# Minibinder mutations against a Caldisericum exile Hint domain-containing protein

Target, the Hint domain-containing protein: MIDLKDKITFGEPVLDRFFNGYSPHEYLLVRFANKVGFITVSDLFSVVTKTSVPKATERMLSKAEDIWIKDIQDEMFVYSMNGFSKVVKIVRRRIYEPIYKIETEHHETIISKSHRFVKLINEEEVLTKAFELKEGDKVYTYSPNNPKIETVLKVQEIKPDFLHVYGVLTEDFGAFVNGIFGKSY

Starting binder, the first template: MIEFSEESFRRFERESRKYPQSPKRLRFLKEIAMFMVGDDPEARRELERIFEAFLDAGGDPKKREKARKAFVRVMRRFFEERRRRRRRR

This is the structural model for those sequences.
Amino acid sequence: MIDLKDKITFGEPVLDRFFNGYSPHEYLLVRFANKVGFITVSDLFSVVTKTSVPKATERMLSKAEDIWIKDIQDEMFVYSMNGFSKVVKIVRRRIYEPIYKIETEHHETIISKSHRFVKLINEEEVLTKAFELKEGDKVYTYSPNNPKIETVLKVQEIKPDFLHVYGVLTEDFGAFVNGIFGKSY
Amino acid sequence: MIEFSEESFRRFERESRKYPQSPKRLRFLKEIAMFMVGDDPEARRELERIFEAFLDAGGDPKKREKARKAFVRVMRRFFEERRRRRRRR
């Protein structure tokens, strides 16, 4: 989108450092070779390799920050706003900011403080960070036929039981993760 | 090669032992399983019963393990039945 000016105030293009955020325990709905399944973000990162199928190449963006990127070489998809979207890369990074849990009426997800979501204000889509979501905000959630809109019931900082967070870059810059639609960056 | 349809159940079994799934997380997984089985009334009824068993189990590890095993069993049987039907065509 050429009119995403609110993200430009942070000077952020799509960068390798900004695709982390989800807990390792968050589930994705995945399609590969016309087969559908579900897998956690950490397991997905683990199983895609240079020699596996789906094939991926690995590069270390930063040893000090423990940032690892797997560039997906095969046609692998995760469910997103308009159906399955191709996965471009998966990033694993050591936790570097507080971790938040977002609960809606029927869904929950655990992500880093600044990870971005779409909230709805009078049917208009507004980008927001995880910690800025509040009770009463409307977000997109997964449903088998069409995305639904659910109300955020709780946003809380939690103590993580994990050391790394995971980002997933898709071609449409989003994915349903544990059933809540989040942005790739 | 990763077989996401069948491997999902094996991975769920392992993950749920280390990280017990909350009711909301289970709801997402149920919706995915319903998507995977499609319009199969028997499979959908079994999945409803299994996820209700997860909800009723709360934090009871014995009840959670029973429900987890039933989930894996139903999905494996469903995919085996689908393979048999496709061979007949």
């Amino acid at each position: 989108m050429i009119d995403l000016k609110d993200k430009i105030t942070f000077g952020e293009p799509v960068l390798d450092r900004f695709f982390n955020g989800y807990s390792p325990h968050e589930y994705l709905l995945v399609r590969f070779a016309n087969k559908v399944g579900f897998i956690t973000v950490s397991d997905l990162f683990s199983v895609v390799t240079k020699t596996s199928v789906p094939k991926a190449t690995e590069r270390m963006l930063s040893k000090a920050e423990d940032i690892w990127i797997k560039d997906i070489q095969d046609e692998m998809f995760v469910y997103s706003m308009n159906g399955f979207s191709k996965v471009v890369k998966i990033v694993r990074r050591r936790i570097y900011e507080p971790i938040y849990k977002i609960e809606t009426e029927h869904h929950e997800t655990i992500i880093s403080k600044s990870h971005r979501f779409v909230k709805l204000i009078n049917e208009e889509e507004v980008l927001t960070k995880a910690f800025e979501l509040k009770e009463g905000d409307k977000v997109y959630t997964y449903s088998p036929n069409n995305p639904k809109i659910e109300t955020v019931l709780k946003v809380q900082e939690i103590k993580p039981d994990f050391l790394h967070v995971y980002g997933v870059l898709t071609e449409d810059f989003g994915a349903f993760v544990n059933g809540i639609f989040g942005k790739s960056y | 090669m990763i077989e996401f349809s069948e491997e999902s159940f094996r991975r769920f079994e392992r993950e749920s032992r280390k990280y017990p799934q909350s009711p909301k997380r289970l709801r997402f997984l149920k919706e995915i399983a319903m998507f995977m089985v499609g319009d199969d009334p028997e499979a959908r009824r079994e999945l409803e019963r299994i996820f209700e068993a997860f909800l009723d189990a709360g934090g009871d590890p014995k009840k959670r393990e029973k429900a987890r095993k039933a989930f894996v069993r139903v999905m494996r049987r469903f995919f085996e039945e689908r393979r048999r039907r496709r061979r007949r065509r």

All structures and binding effects here are computer predictions, not measurements.

1. E3K+F35M. Binder E3 forms a salt bridge with target K35, and F35, in helix 2, rests against target V36 and F84. Predicted affinity is lower, and the template stays. K3 only grazes target K35, while M35 leaves its hydrophobic partners and brushes Y142. Losing either the charge pair or the aromatic packing could be responsible.

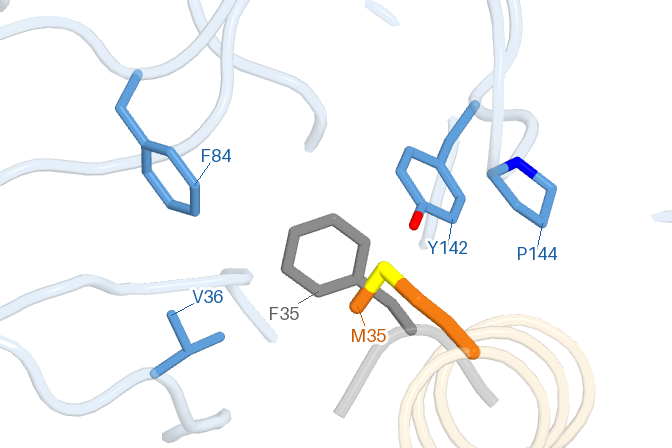
F35M near target V36, F84 and Y142, with the old side chain gray, the new one orange and target residues blue. The close-ups each come from a single predicted structure, whose polar contacts are dashed; the description keeps to bonds found in a majority of the models.

2. R25A+R27Y. In helix 2, R25 pairs with target E26 and E108, and R27 lies against target H106. Predicted affinity is about the same, so neither mutation is kept. A25 still touches E108 but has no salt bridges, and Y27 contacts both H106 and H107. The bridges may be dispensable, or the tyrosine may offset their loss.

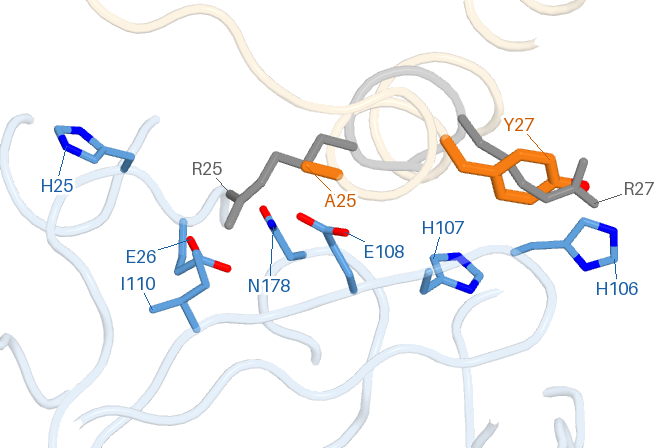
R25A+R27Y with target E26, H106, H107 and E108.

3. F9Y+Q21K. F9 in helix 1 contacts target F38, while loop residue Q21 just reaches target Y27. The mutant has much lower predicted affinity and is dropped. No reliable bound arrangement emerges, so contacts cannot explain the result. A hydroxyl may be unwelcome in the hydrophobic surroundings of position 9.

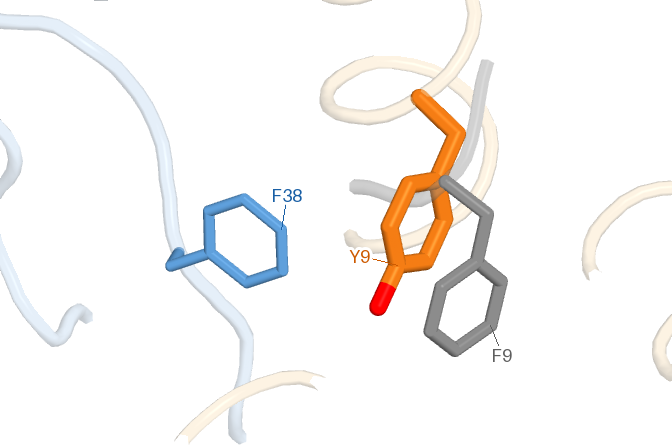
F9Y beside target F38.

4. K24E+F35I. K24 in helix 2 bridges to target E103, hydrogen bonds to the T104 backbone and lies along H106, H107 and E108. F35 covers target V36 and F84. Predicted affinity is much lower, and the template stays. E24 loses both polar bonds and brings a negative charge close to E108, probably causing repulsion. I35 touches P144 instead of the phenylalanine's partners, which may add to the loss.

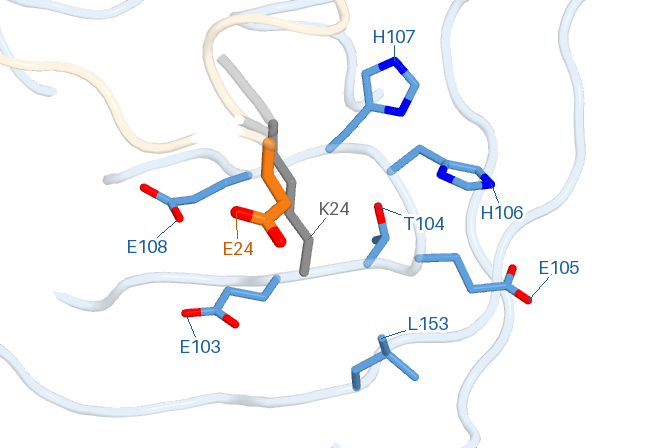
K24E with target E103, T104, H106, H107 and E108.

5. S5P+F12I. Both sit in helix 1, where S5 hydrogen bonds to the backbone of target V36 and F12 meets target F38. Predicted affinity falls sharply, and the mutant is discarded. P5 makes no lasting contact, while I12 touches Y27 and F38. Proline cannot donate a hydrogen bond, and isoleucine may fit this aromatic patch less well than a ring does.

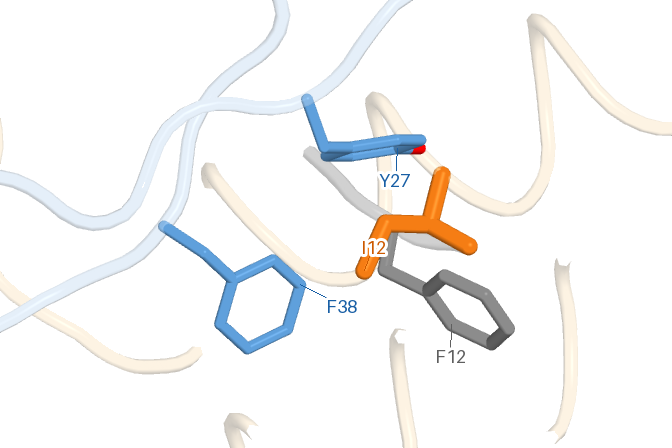
F12I beside target Y27 and F38.

6. Y19R+I32A. Y19, in the loop after helix 1, leans on target H25, and I32 in helix 2 contacts target L29 and F38. Predicted affinity is much higher, and this mutant becomes the template. R19 stays against H25, hydrogen bonds to it and gains a salt bridge with D161. A32 retains only F38, and binder F12 now reaches target Y27. The new charge pair may help, as may the room freed by alanine, but neither mutation is tested alone.

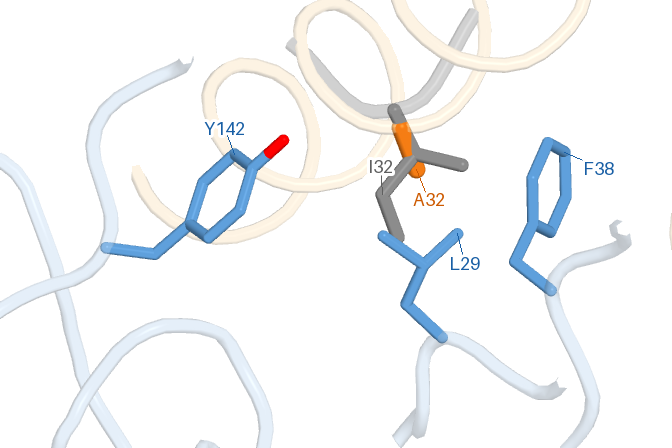
I32A with target L29, F38 and Y142.

7. S5L+D40S. In this template S5 only skims target K35, V36 and G37, and loop residue D40 has no stable target contact. The pair gives much lower predicted affinity and is not kept. L5 sits more firmly against the same stretch of strand, while S40 remains out of contact. The added packing does not explain the drop, though position 5 may suit a small polar residue.

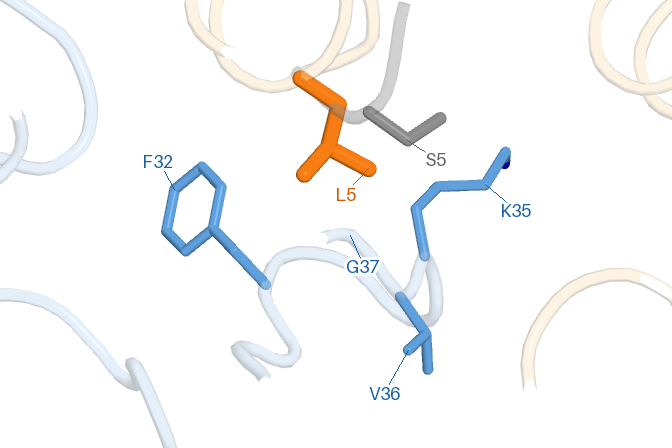
S5L with target K35, V36 and G37.

8. S5F+R11V. S5 lightly touches the target strand at K35 to G37, and R11 in helix 1 forms a salt bridge with target D43. Predicted affinity is again much lower, leaving the template unchanged. F5 contacts K35, G37 and I39 and makes a backbone hydrogen bond with V36. V11 touches Y27 and I39, and binder R14 takes over the bridge to D43. Binder F4 and F9 lose target F32 and F38, respectively, suggesting that helix 1 is displaced.

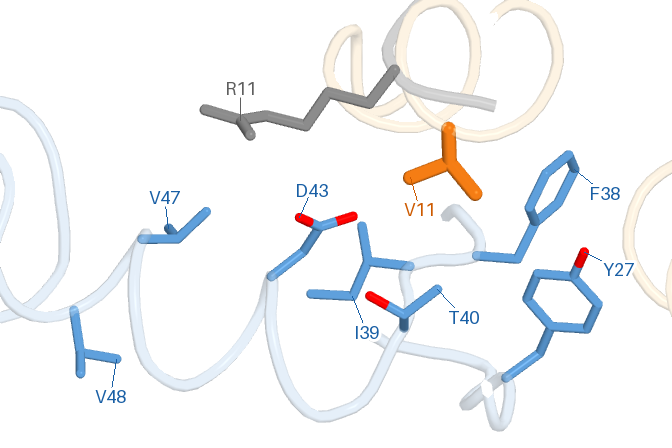
R11V with target Y27, I39 and D43.

9. E15R+E31Q. E15 in helix 1 has no persistent contact in this template, and E31 in helix 2 touches target Y142. Predicted affinity is essentially unchanged, so the template stays. R15 hydrogen bonds to target H25, T40 and S42 and pairs with D43, while Q31 keeps Y142. Either the new bonds add little or the glutamine cancels their benefit.

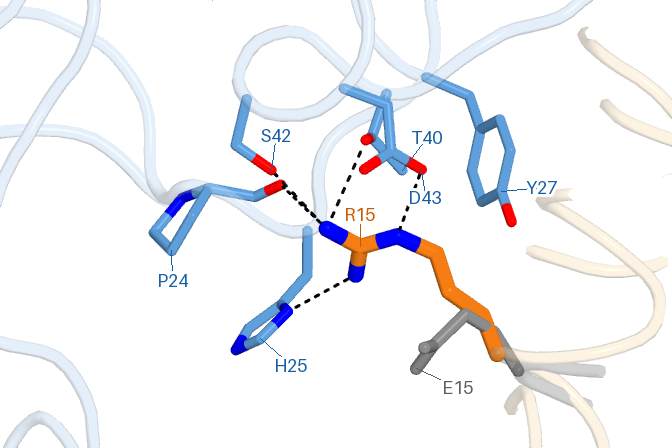
E15R with target H25, T40, S42 and D43.

10. R27N+E31Q. These helix 2 residues lie against target H106 and Y142, respectively. The result is much lower predicted affinity, and both mutations are dropped. N27 hydrogen bonds to the H106 backbone, and Q31 adds a hydrogen bond to H107 and a contact with P144. Since tyrosine at 27 is tolerated in mutant 2, a side chain large enough to cover H106 may matter more than charge.

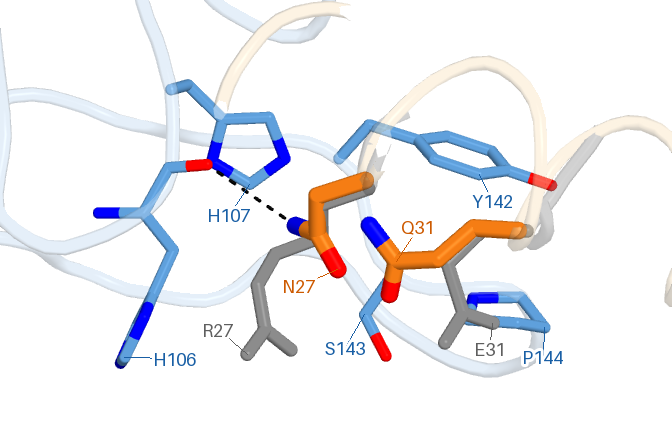
R27N+E31Q with target H106, H107, Y142 and P144.

11. F12L+R25Q. F12 contacts target Y27 and F38, and R25 bridges to target E26 and E108. Predicted affinity is lower, so the template is retained. L12 keeps both aromatic partners. Q25 gives up the bridges, hydrogen bonds to the H25 backbone and touches Y27 and N178. Binder F4 also loses target V30 and F32. Given that alanine at 25 is tolerated in mutant 2, the missing ring at 12 or the disturbed N-terminus may matter more than the charge.

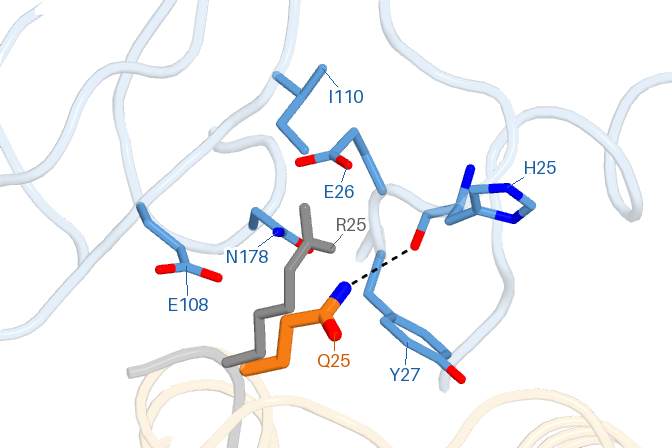
R25Q with target H25, E26, Y27, E108 and N178.

12. S8A+E15R. In helix 1, S8 hydrogen bonds to the backbone of target F38 and touches I39, while E15 lacks a stable partner. Predicted affinity is higher, and both mutations enter the template. A8 loses the hydrogen bond but keeps I39, R15 makes the same polar network as in mutant 9, and binder F4 gains target P54. Arginine plausibly suits acidic D43, and alanine favors a helix. Because E15R gives no net gain alongside E31Q, the credit belongs to the pair.

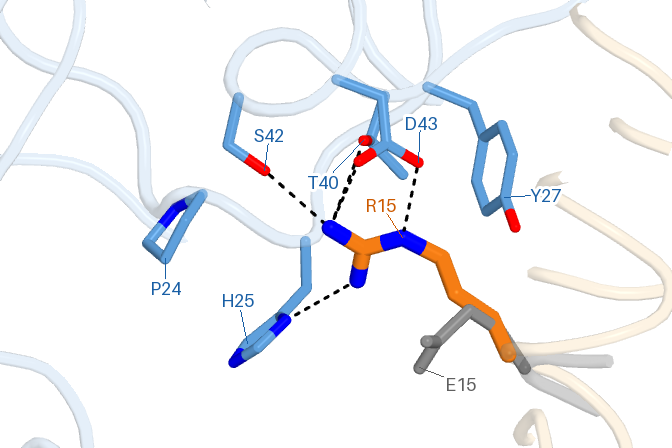
E15R with target H25, T40, S42 and D43.

13. R25T+E31Q. R25 bonds to the backbone of target H25 and pairs with E26 and E108, while E31 touches target Y142. The mutant has lower predicted affinity and is set aside. T25 contacts Y27 and hydrogen bonds to N178, and Q31 adds H107 and P144. Far from either mutation, binder F4 loses target V30, F32 and I39, a loss of hydrophobic packing that may outweigh the new bonds.

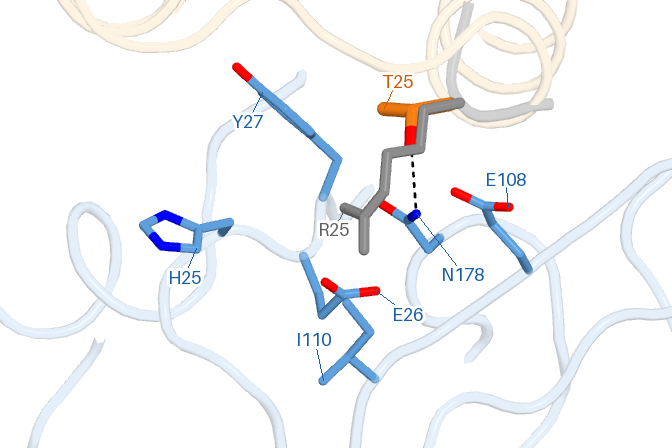
R25T with target E26, Y27, E108 and N178.

14. Q21L+E31Q. Q21 is at the margin of target Y27, and E31 rests against target Y142. Predicted affinity is lower, and the template stands. L21 makes no more contact than glutamine, and Q31 again reaches H107 and P144. The binder's N-terminus gains backbone hydrogen bonds with target V36, but F4 loses the same partners as in mutant 13, which may again be the cost.

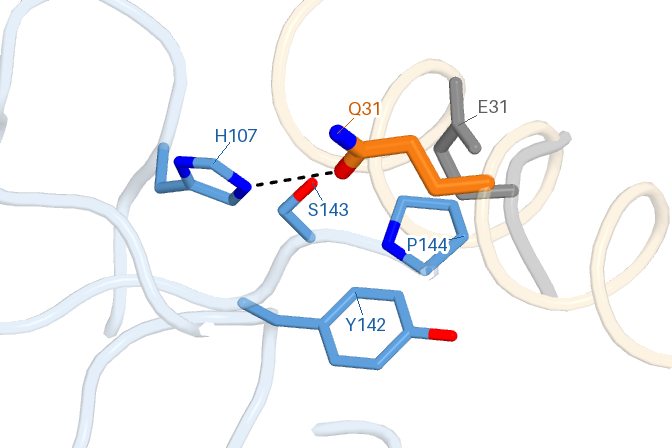
E31Q with target H107, Y142 and P144.

15. M1G+L29V. The terminal M1 has no lasting target contact, and L29 in helix 2 lies against target Y27 and F38. Predicted affinity drops steeply, so neither mutation is kept. G1 remains free and V29 touches the same rings, so the contacts offer little explanation. Valine is shorter and less favorable in a helix, and may fill the site poorly.

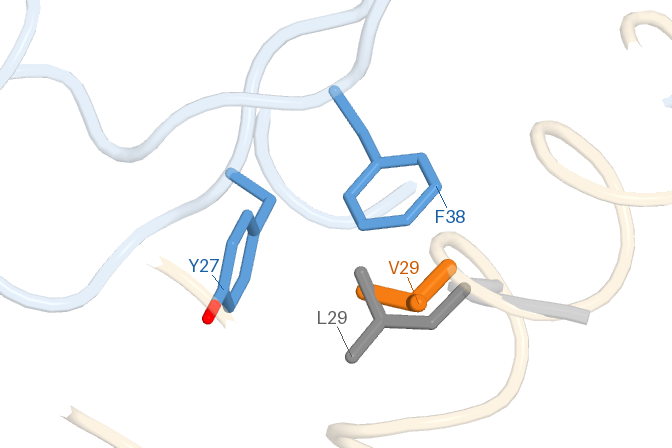
L29V beside target Y27 and F38.

The best design is mutant 12, carrying S8A+E15R+Y19R+I32A, with much higher predicted affinity than the starting binder.

Final binder: MIEFSEEAFRRFERRSRKRPQSPKRLRFLKEAAMFMVGDDPEARRELERIFEAFLDAGGDPKKREKARKAFVRVMRRFFEERRRRRRRR

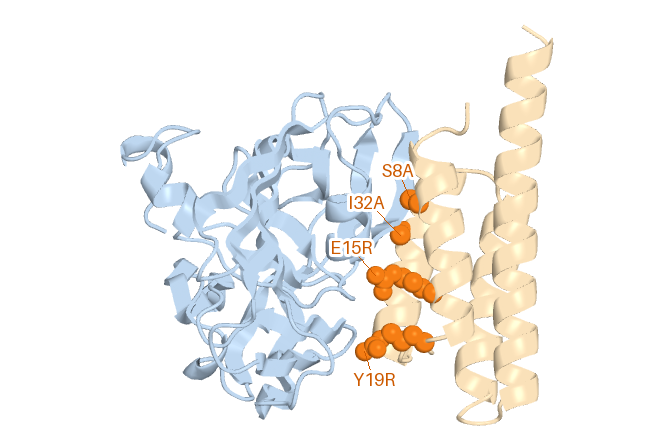
The final complex, with the target pale blue, the binder pale orange and side chains that differ from the start as orange spheres.

The predictions favor a hydrophobic center around target F38 and Y27, covered by binder F9, F12, F28, L29 and M36, with support from F71. On the flanks, binder F4 fits among target V30, F32, I39, L44 and P54, and F35 covers V36 and F84. Alanine suits binder positions 8 and 32. Around this center, the favored side chains are long and positive: R11 and R15 at target D43, R19 at D161, and K24 at E103. Binder R25 pairs with E26 and E108 but appears less essential, and position 27 seems to need a large side chain over H106.

Because every mutant carries paired changes, the cautions are inferences. The predictions argue against an acid at binder position 24, proline or a bulky hydrophobic residue at 5, tyrosine at 9, aliphatic replacements for F12 and F35, and shortening L29. E31Q never appears in an improved mutant, and extra hydrogen bonds do not seem to compensate for loosened hydrophobic packing.